Side-chain swaps in a nanobody directed at a DUF1330 protein

A protein surface that mixes greasy and polar side chains poses a double problem: a binder has to cover the nonpolar parts closely while leaving the polar groups with partners or with water. The site here was such a surface, formed by a helical stretch, neighbouring strands and a loop of a DUF1330 domain-containing protein from Roseobacteraceae. The binder was a nanobody of 113 residues. All structures and binding effects were computed with a model, and none was measured.

Target sequence: MSTQTPVFLVASLQVEDMGSFQAGYVAPLKVINDRHGVEAIVATPQLTALEGELKANVMAVLRFPSQVALDAWYADPDYLPLIEARQAATDQSVSTLVALTPMA

Starting nanobody: QVQLVESGGGLVQPGRSLRLSCAASGYSFSSQFMAWYRQAPGKQRELVASINSDGTTYYADSVKGRFTISRDNGKNTVYLQMNSLKPEDTAVYYCNVNFFEYWGQGTQVTVSS

Modelled complex:
Amino acid sequence: MSTQTPVFLVASLQVEDMGSFQAGYVAPLKVINDRHGVEAIVATPQLTALEGELKANVMAVLRFPSQVALDAWYADPDYLPLIEARQAATDQSVSTLVALTPMA
Amino acid sequence: QVQLVESGGGLVQPGRSLRLSCAASGYSFSSQFMAWYRQAPGKQRELVASINSDGTTYYADSVKGRFTISRDNGKNTVYLQMNSLKPEDTAVYYCNVNFFEYWGQGTQVTVSS
Repeated sequence: MSTQTPVFLVASLQVEDMGSFQAGYVAPLKVINDRHGVEAIVATPQLTALEGELKANVMAVLRFPSQVALDAWYADPDYLPLIEARQAATDQSVSTLVALTPMA
Repeated sequence: QVQLVESGGGLVQPGRSLRLSCAASGYSFSSQFMAWYRQAPGKQRELVASINSDGTTYYADSVKGRFTISRDNGKNTVYLQMNSLKPEDTAVYYCNVNFFEYWGQGTQVTVSS
């Protein structure tokens, strides 16, 4: 079986309510990430800006086994309430989730 | 590669105290955001307390004033001091580092007369 090209999600979040973020998003996310083969490469509030102004206080890099897996993860019915919880706990004017699709 | 080992759970009477410990191994100490979660039978896992590297803490409303989270960065260890325990604190307690899926196997806390 050939291995598909992994896809990376980069989250850059300005978390305004850390307790709500952890309770409503981080805690329930484990089950969903396990379901879709997600590997957390790094997720941390320990950020050091080398250049430029940092507009996030939490960043994460998640590896998905494929674009299909990322699409399924984001569309998972169990993930939909977590989208709402994440957005309610973060500043949407500066927070992003970005998929990095490797060039073949 | 990261391993988290919780300890200090047990069976205690209401009003008593327990201190939980979580030791991390295989992990660089420079990126520590540590938390305790708990999960009772039939319930979803919930946040209990967290501590940032700068010492900033958060507590769930249900434990404020009774529980204290602390850390020893030199030992890669986070602690949860649980005072005035109640039957509703009964759960498996898990430690977590940096929001990630680094979770221990848990330590059981049972508060019963």

Residues are numbered sequentially along each chain, without an antibody numbering scheme. In the starting model, the binder's Phe99 in CDR3 lay among the target's Met18, Phe21, Gln22, Val26, Ala43, Thr44, Pro45 and Val58, and its neighbour Phe100 met the target's Ala40 and Ala43. CDR1, CDR2 and the framework residues Tyr37, Leu47 and Trp103 supplied further contacts. Each step altered the best binder so far, called the parent.

In the first step the binder was altered by Phe33→Leu, and its predicted grip on the target was thereby greatly tightened. In CDR1, the phenyl ring had rested against the target's Met18, Gln22 and Pro45. The leucine only grazed the target's Gln22, Pro45 and Gln46, and the binder's Trp103 lost touch with the target's Lys30. Lost contacts do not explain a gain, though a smaller nonpolar side chain may have let the surrounding loops settle more comfortably. The Leu33 variant became the parent.

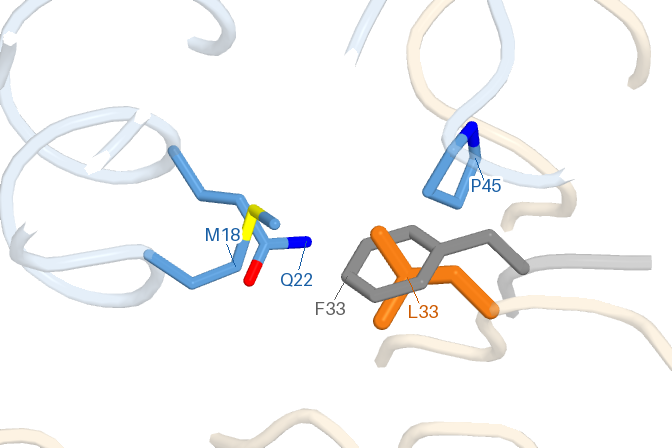
Phe33→Leu beside the target's Met18, Gln22 and Pro45, with the old side chain in gray, the new one in orange and target residues in blue. Dashes in these pictures mark polar contacts in a single prediction; a bond that most other predictions lack is treated as absent in the text.

Given Tyr58→Ile/Phe99→Leu, the binder was expected to bind better. In CDR2, Tyr58 had touched the target's Gly19, and the isoleucine reached Met18 as well. In CDR3, Leu99 covered less than the phenylalanine had, but kept the target's Phe21, Gln22, Val26 and Val58. Elsewhere, the binder's Tyr37 gained a hydrogen bond to the target's Gln22 and a contact with Val26, while Phe100 reached the target's Ala60. Trimming the aromatic rings may have let these neighbours move in, although neither swap could be credited alone. Both were carried forward.

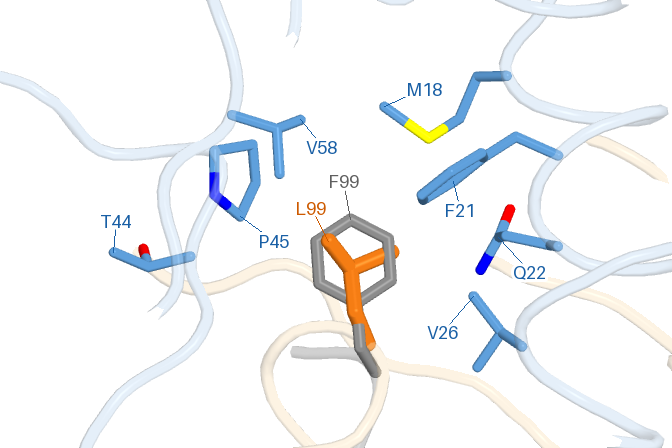
Phe99→Leu among the target's Met18, Phe21, Gln22, Val26, Thr44, Pro45 and Val58.

Leu33→Val/Ser50→Met yielded a binder predicted to grip far less firmly than the parent. There, Leu33 lay against the target's Pro45, and Ser50 in CDR2 was hydrogen-bonded to the target's Gln22. The variant could not be placed reliably, so its contacts were unknown. Valine has a shorter reach than leucine, and methionine replaces a small hydroxyl with a long nonpolar chain, so either could have been responsible. The parent was kept.

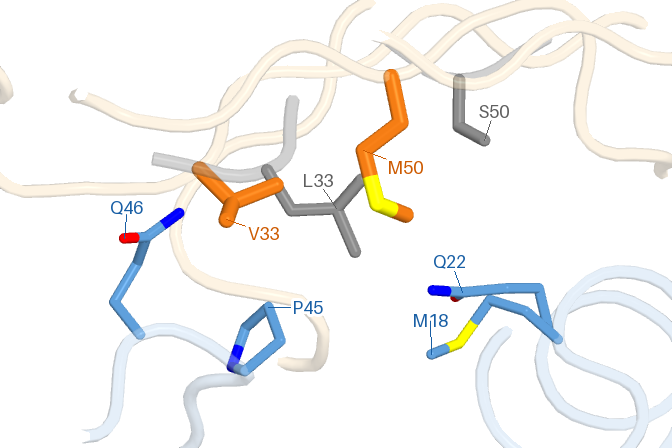
Leu33→Val/Ser50→Met near the target's Met18, Gln22, Pro45 and Gln46.

Next, CDR3 was altered by Asn98→Ser/Phe100→Met, which left the modelled grip about as it was. Asn98 had touched the target's Thr44, and Phe100 had lain against its Val26, Leu29, Ala43 and Ala60. The variant sat on the target differently, with Ser98 hydrogen-bonded to Gln22 and both new residues making backbone hydrogen bonds to the target's Lys30. Polar contacts in the new arrangement may have offset the lost nonpolar ones, so the tie did not show that these side chains were interchangeable in the old one. Neither swap was retained.

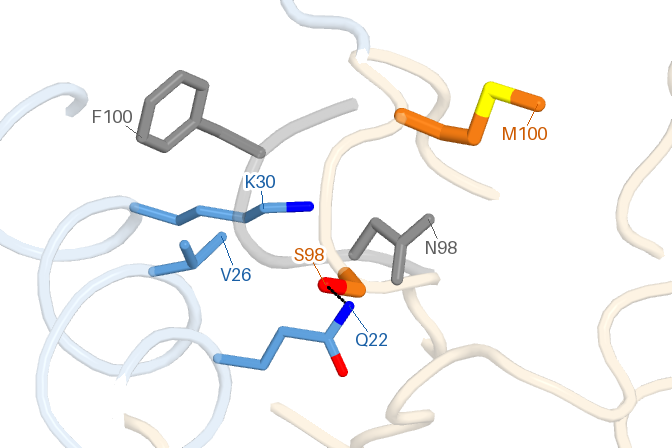
Asn98→Ser/Phe100→Met with the target's Gln22, Val26 and Lys30, the old binder laid onto the new pose.

With Ser53→Asn/Leu99→Asp, the binder was predicted to bind far worse. Ser53 in CDR2 had only brushed the target's Gln46, whereas Leu99 had occupied the largely nonpolar patch around the target's Phe21, Val26 and Val58. No dependable arrangement emerged for the variant. Aspartate was the likelier culprit, since taking a carboxylate out of water without a charged partner is costly, but the asparagine could not be cleared. The pair was discarded.

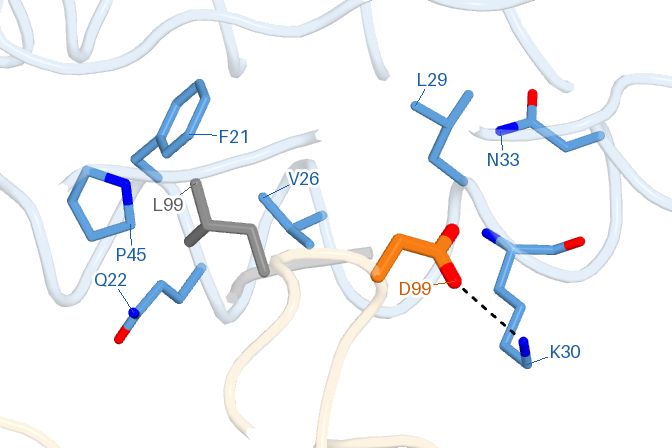
Leu99→Asp with the target's Phe21, Gln22, Val26, Leu29, Lys30, Asn33 and Pro45.

Leu33→His/Ile58→Ala gave a binder whose computed hold was much weaker than the parent's. The leucine had met the target's Pro45 and the isoleucine its Met18 and Gly19, while the variant's position was too uncertain to assign contacts. Histidine brought back a ring, now a polar one, and alanine removed most of the carbon that had covered the start of the target's helix. Either change could plausibly have spoiled the fit, and the parent stood.

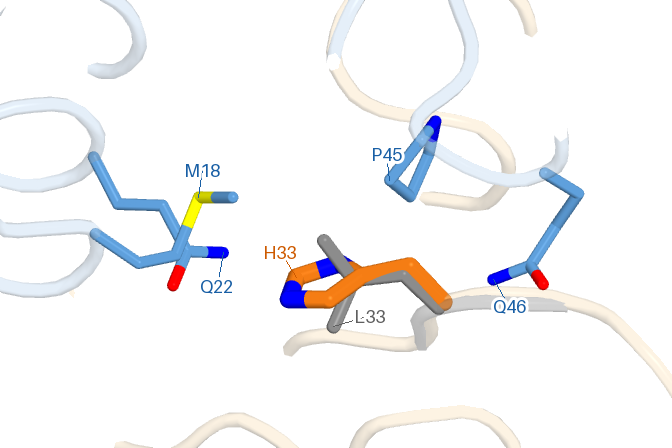
Leu33→His near the target's Met18, Gln22, Pro45 and Gln46, the variant laid onto the parent's pose.

The binder was then altered by Ser31→Asn in CDR1, and its predicted grip was essentially unchanged. Serine and asparagine both made a backbone hydrogen bond to the target's Gln46, a kind of contact that can survive a change of side chain. The bond from the binder's Tyr37 to the target's Gln22 disappeared without evident cost. Ser31 stayed.

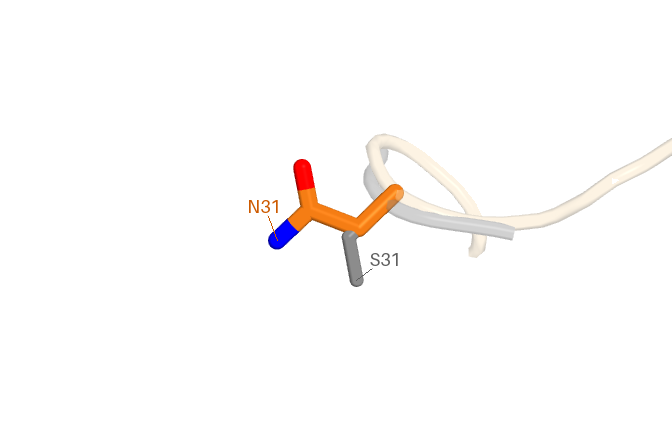
Ser31→Asn, with no target residue near enough to be drawn.

Given Leu99→Val, the binder was expected to bind much more weakly. The leucine's contacts with the target's Phe21, Gln22, Val26 and Val58 gave way to a complex that could not be modelled with confidence. Valine is also nonpolar, but it is a carbon shorter and branches next to the backbone, so it may have failed to reach into the patch. Leucine was kept.

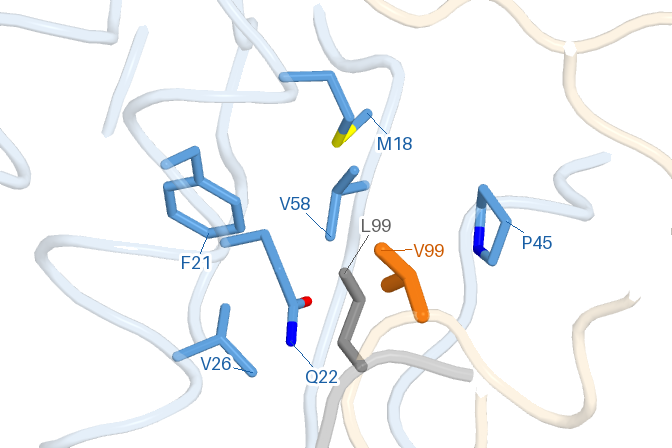
Leu99→Val among the target's Met18, Phe21, Gln22, Val26, Pro45 and Val58.

Glu101→Asn in CDR3 produced a binder predicted to hold the target far less firmly. In the starting design, this glutamate had hydrogen-bonded to the target's Asn33 and lain close to the like charge of its Asp34, but in the parent it rested against the target's Val42. The variant found no trustworthy placement. Asparagine puts a polar amide close to the backbone, which may have suited the nonpolar strand poorly, though the contacts did not settle the cause. The swap was dropped.

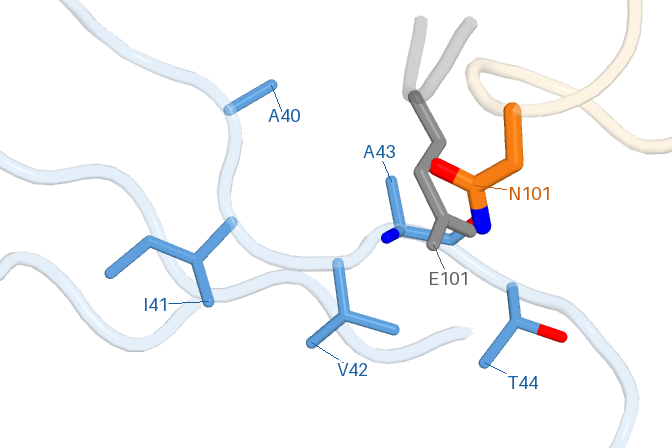
Glu101→Asn beside the target's Ala40, Ile41, Val42, Ala43 and Thr44.

When the binder was altered by Leu99→Tyr, its modelled grip was greatly loosened. No reliable contacts replaced those of the leucine with the target's Phe21, Gln22, Val26 and Val58. Phenylalanine had been accommodated here in earlier designs, so a ring as such was not excluded. The extra hydroxyl may have lacked room or a partner, or the interface may have left less space for a ring after the earlier swaps. The parent was unchanged.

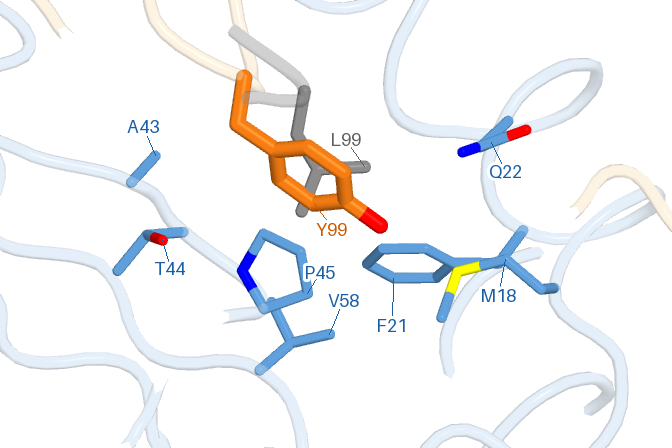
Leu99→Tyr among the target's Met18, Phe21, Gln22, Ala43, Thr44, Pro45 and Val58.

With Ile58→Lys, the binder was predicted to bind far worse. Isoleucine had covered the target's Met18 and Gly19, and the lysine variant had no well-defined position. Glycine leaves the helix backbone open to a close approach, which a flexible, charged chain would probably exploit less well than the isoleucine or the original tyrosine. Ile58 remained.

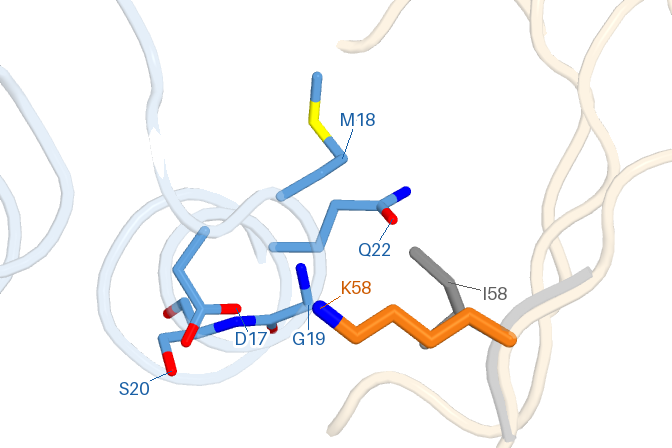
Ile58→Lys near the target's Asp17, Met18, Gly19, Ser20 and Gln22, the variant laid onto the parent's pose.

Ser53→Asp/Asn98→Gln yielded a binder with a much weaker computed grip than the parent. Ser53 had been at the fringe of the target's Gln46 and Asn98 against its Thr44, and the variant's placement was unreliable. A new charge or a longer amide might have disturbed the fit along this edge, but such light contacts did not explain so large a loss. Both swaps were set aside.

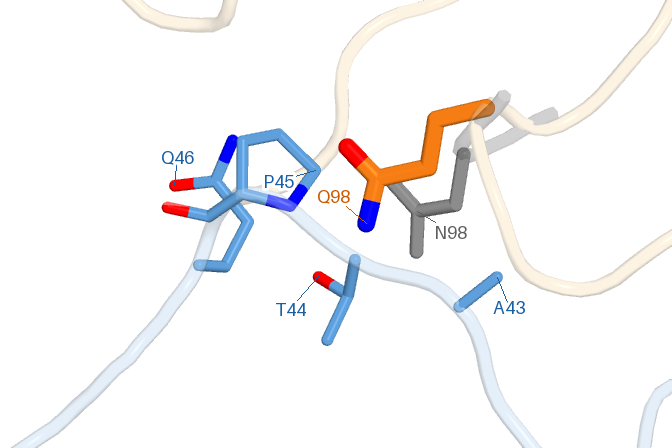
Asn98→Gln near the target's Ala43, Thr44, Pro45 and Gln46, the variant laid onto the parent's pose.

The binder was next altered by Ser50→Ala, and its predicted grip was loosened. The serine had hydrogen-bonded to the target's Gln22, whereas the alanine made no persistent contact and the binder took up a different pose. Since the swap removed only the hydroxyl, that bond probably helped to position the binder, a reading that also fitted the earlier variant carrying Met50. Serine was retained.

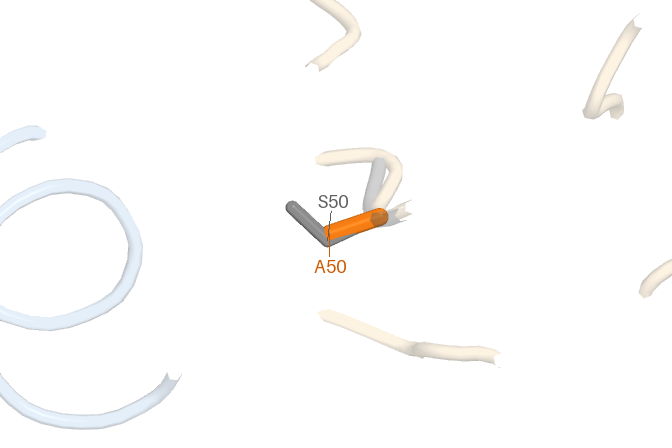
Ser50→Ala, the old binder laid onto the new pose, with no target residue near enough to be drawn.

Given Leu99→Ile, the binder was expected to bind far worse. Leucine's fit against the target's Phe21, Gln22, Val26 and Val58 was replaced by no credible arrangement. The two residues are isomers, so size and greasiness could hardly account for the difference. Isoleucine, like valine, branches at the first side-chain carbon, whereas leucine and phenylalanine widen one carbon further out, which suggested that shape mattered here. Leu99 stayed.

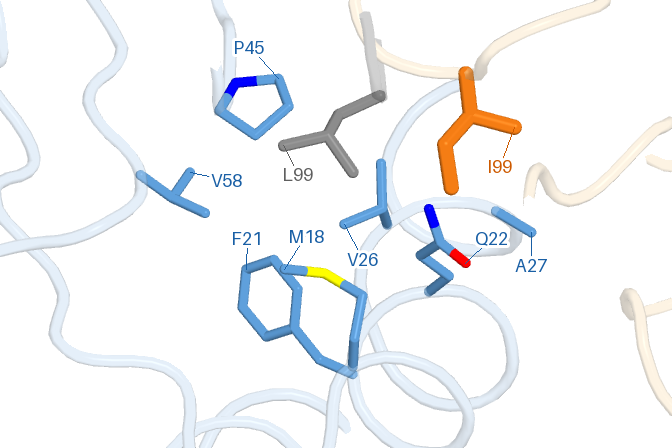
Leu99→Ile among the target's Met18, Phe21, Gln22, Val26, Ala27, Pro45 and Val58.

Ser31→Arg gave a binder predicted to grip about as firmly as the parent. The backbone hydrogen bond to the target's Gln46 persisted, and the binder's framework residue Arg45 picked up a contact with the target's Lys30. That serine, asparagine and arginine fared alike suggested that the side chain at this position contributed little. The swap was not adopted.

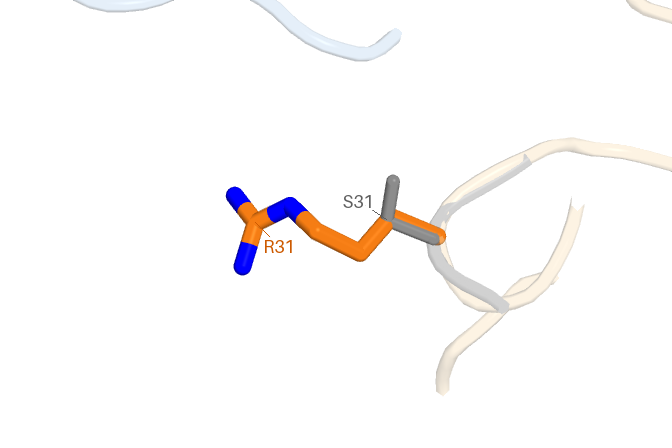
Ser31→Arg, with no target residue near enough to be drawn.

The binder was altered by Glu101→Ala, and its predicted grip was thereby tightened. The glutamate had lain against the target's Val42, while the alanine met Ala43, and the binder's Asn98 now also reached the target's Pro45. Removing the charge could not be the whole explanation, because neutral asparagine had fared so badly. More likely a small nonpolar side chain let CDR3 nestle against the strand. This variant became the parent.

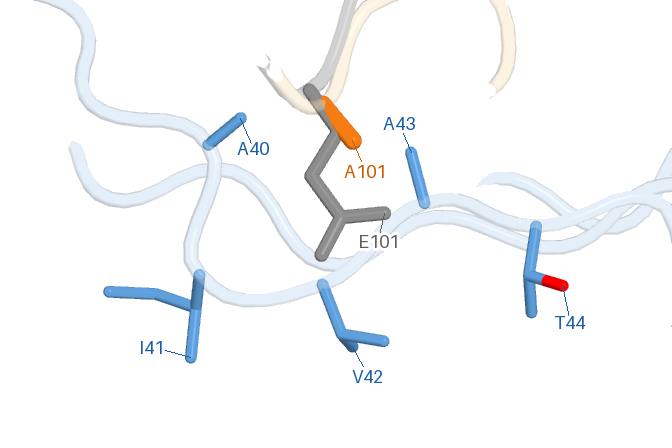
Glu101→Ala beside the target's Ala40, Ile41, Val42, Ala43 and Thr44.

The best design overall carried Phe33→Leu/Tyr58→Ile/Phe99→Leu/Glu101→Ala. It was predicted to bind far better than the starting nanobody, and its interface was modelled with confidence.

Final nanobody: QVQLVESGGGLVQPGRSLRLSCAASGYSFSSQLMAWYRQAPGKQRELVASINSDGTTIYADSVKGRFTISRDNGKNTVYLQMNSLKPEDTAVYYCNVNLFAYWGQGTQVTVSS

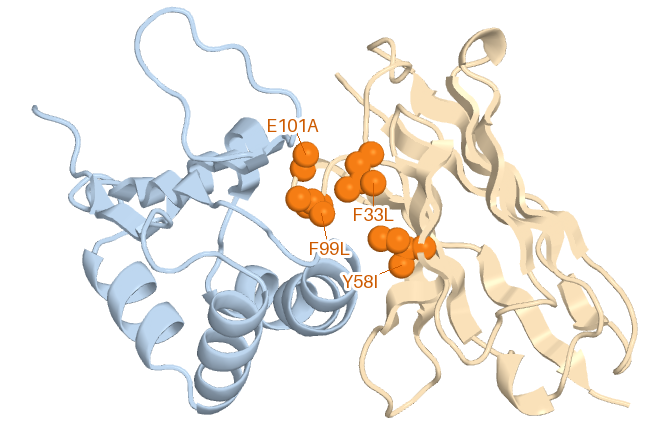
The whole final complex, with the target in pale blue, the binder in pale orange and the side chains that differ from the start as orange spheres.

For this target, the predictions favored a nonpolar CDR3 core of the right shape. The binder's Leu99 sat against the target's Phe21, Gln22, Val26 and Val58, its Phe100 spanned Phe21, Tyr25, Val26, Leu29, Ala43 and Ala60, and a small Ala101 lay against Ala43. Beside this core, the binder's Ser50 and Tyr37 offered hydroxyls to the target's Gln22, with the more direct evidence for the serine. A nonpolar Ile58 covered the target's Met18 and Gly19, and the framework residues Leu47 and Trp103 rested along the helix. At binder position 33 the predictions preferred leucine to phenylalanine despite its scant contact, while position 31, bonded through its backbone, tolerated both replacements tried.

The predictions argued against valine, isoleucine or tyrosine at binder position 99, lysine at 58, asparagine at 101 and loss of the hydroxyl at 50. Aspartate at 99 was also suspect, though it was only tried in a pair. What they favored was a set of compact, closely fitted nonpolar side chains, with a hydrogen-bond partner kept for the target's Gln22.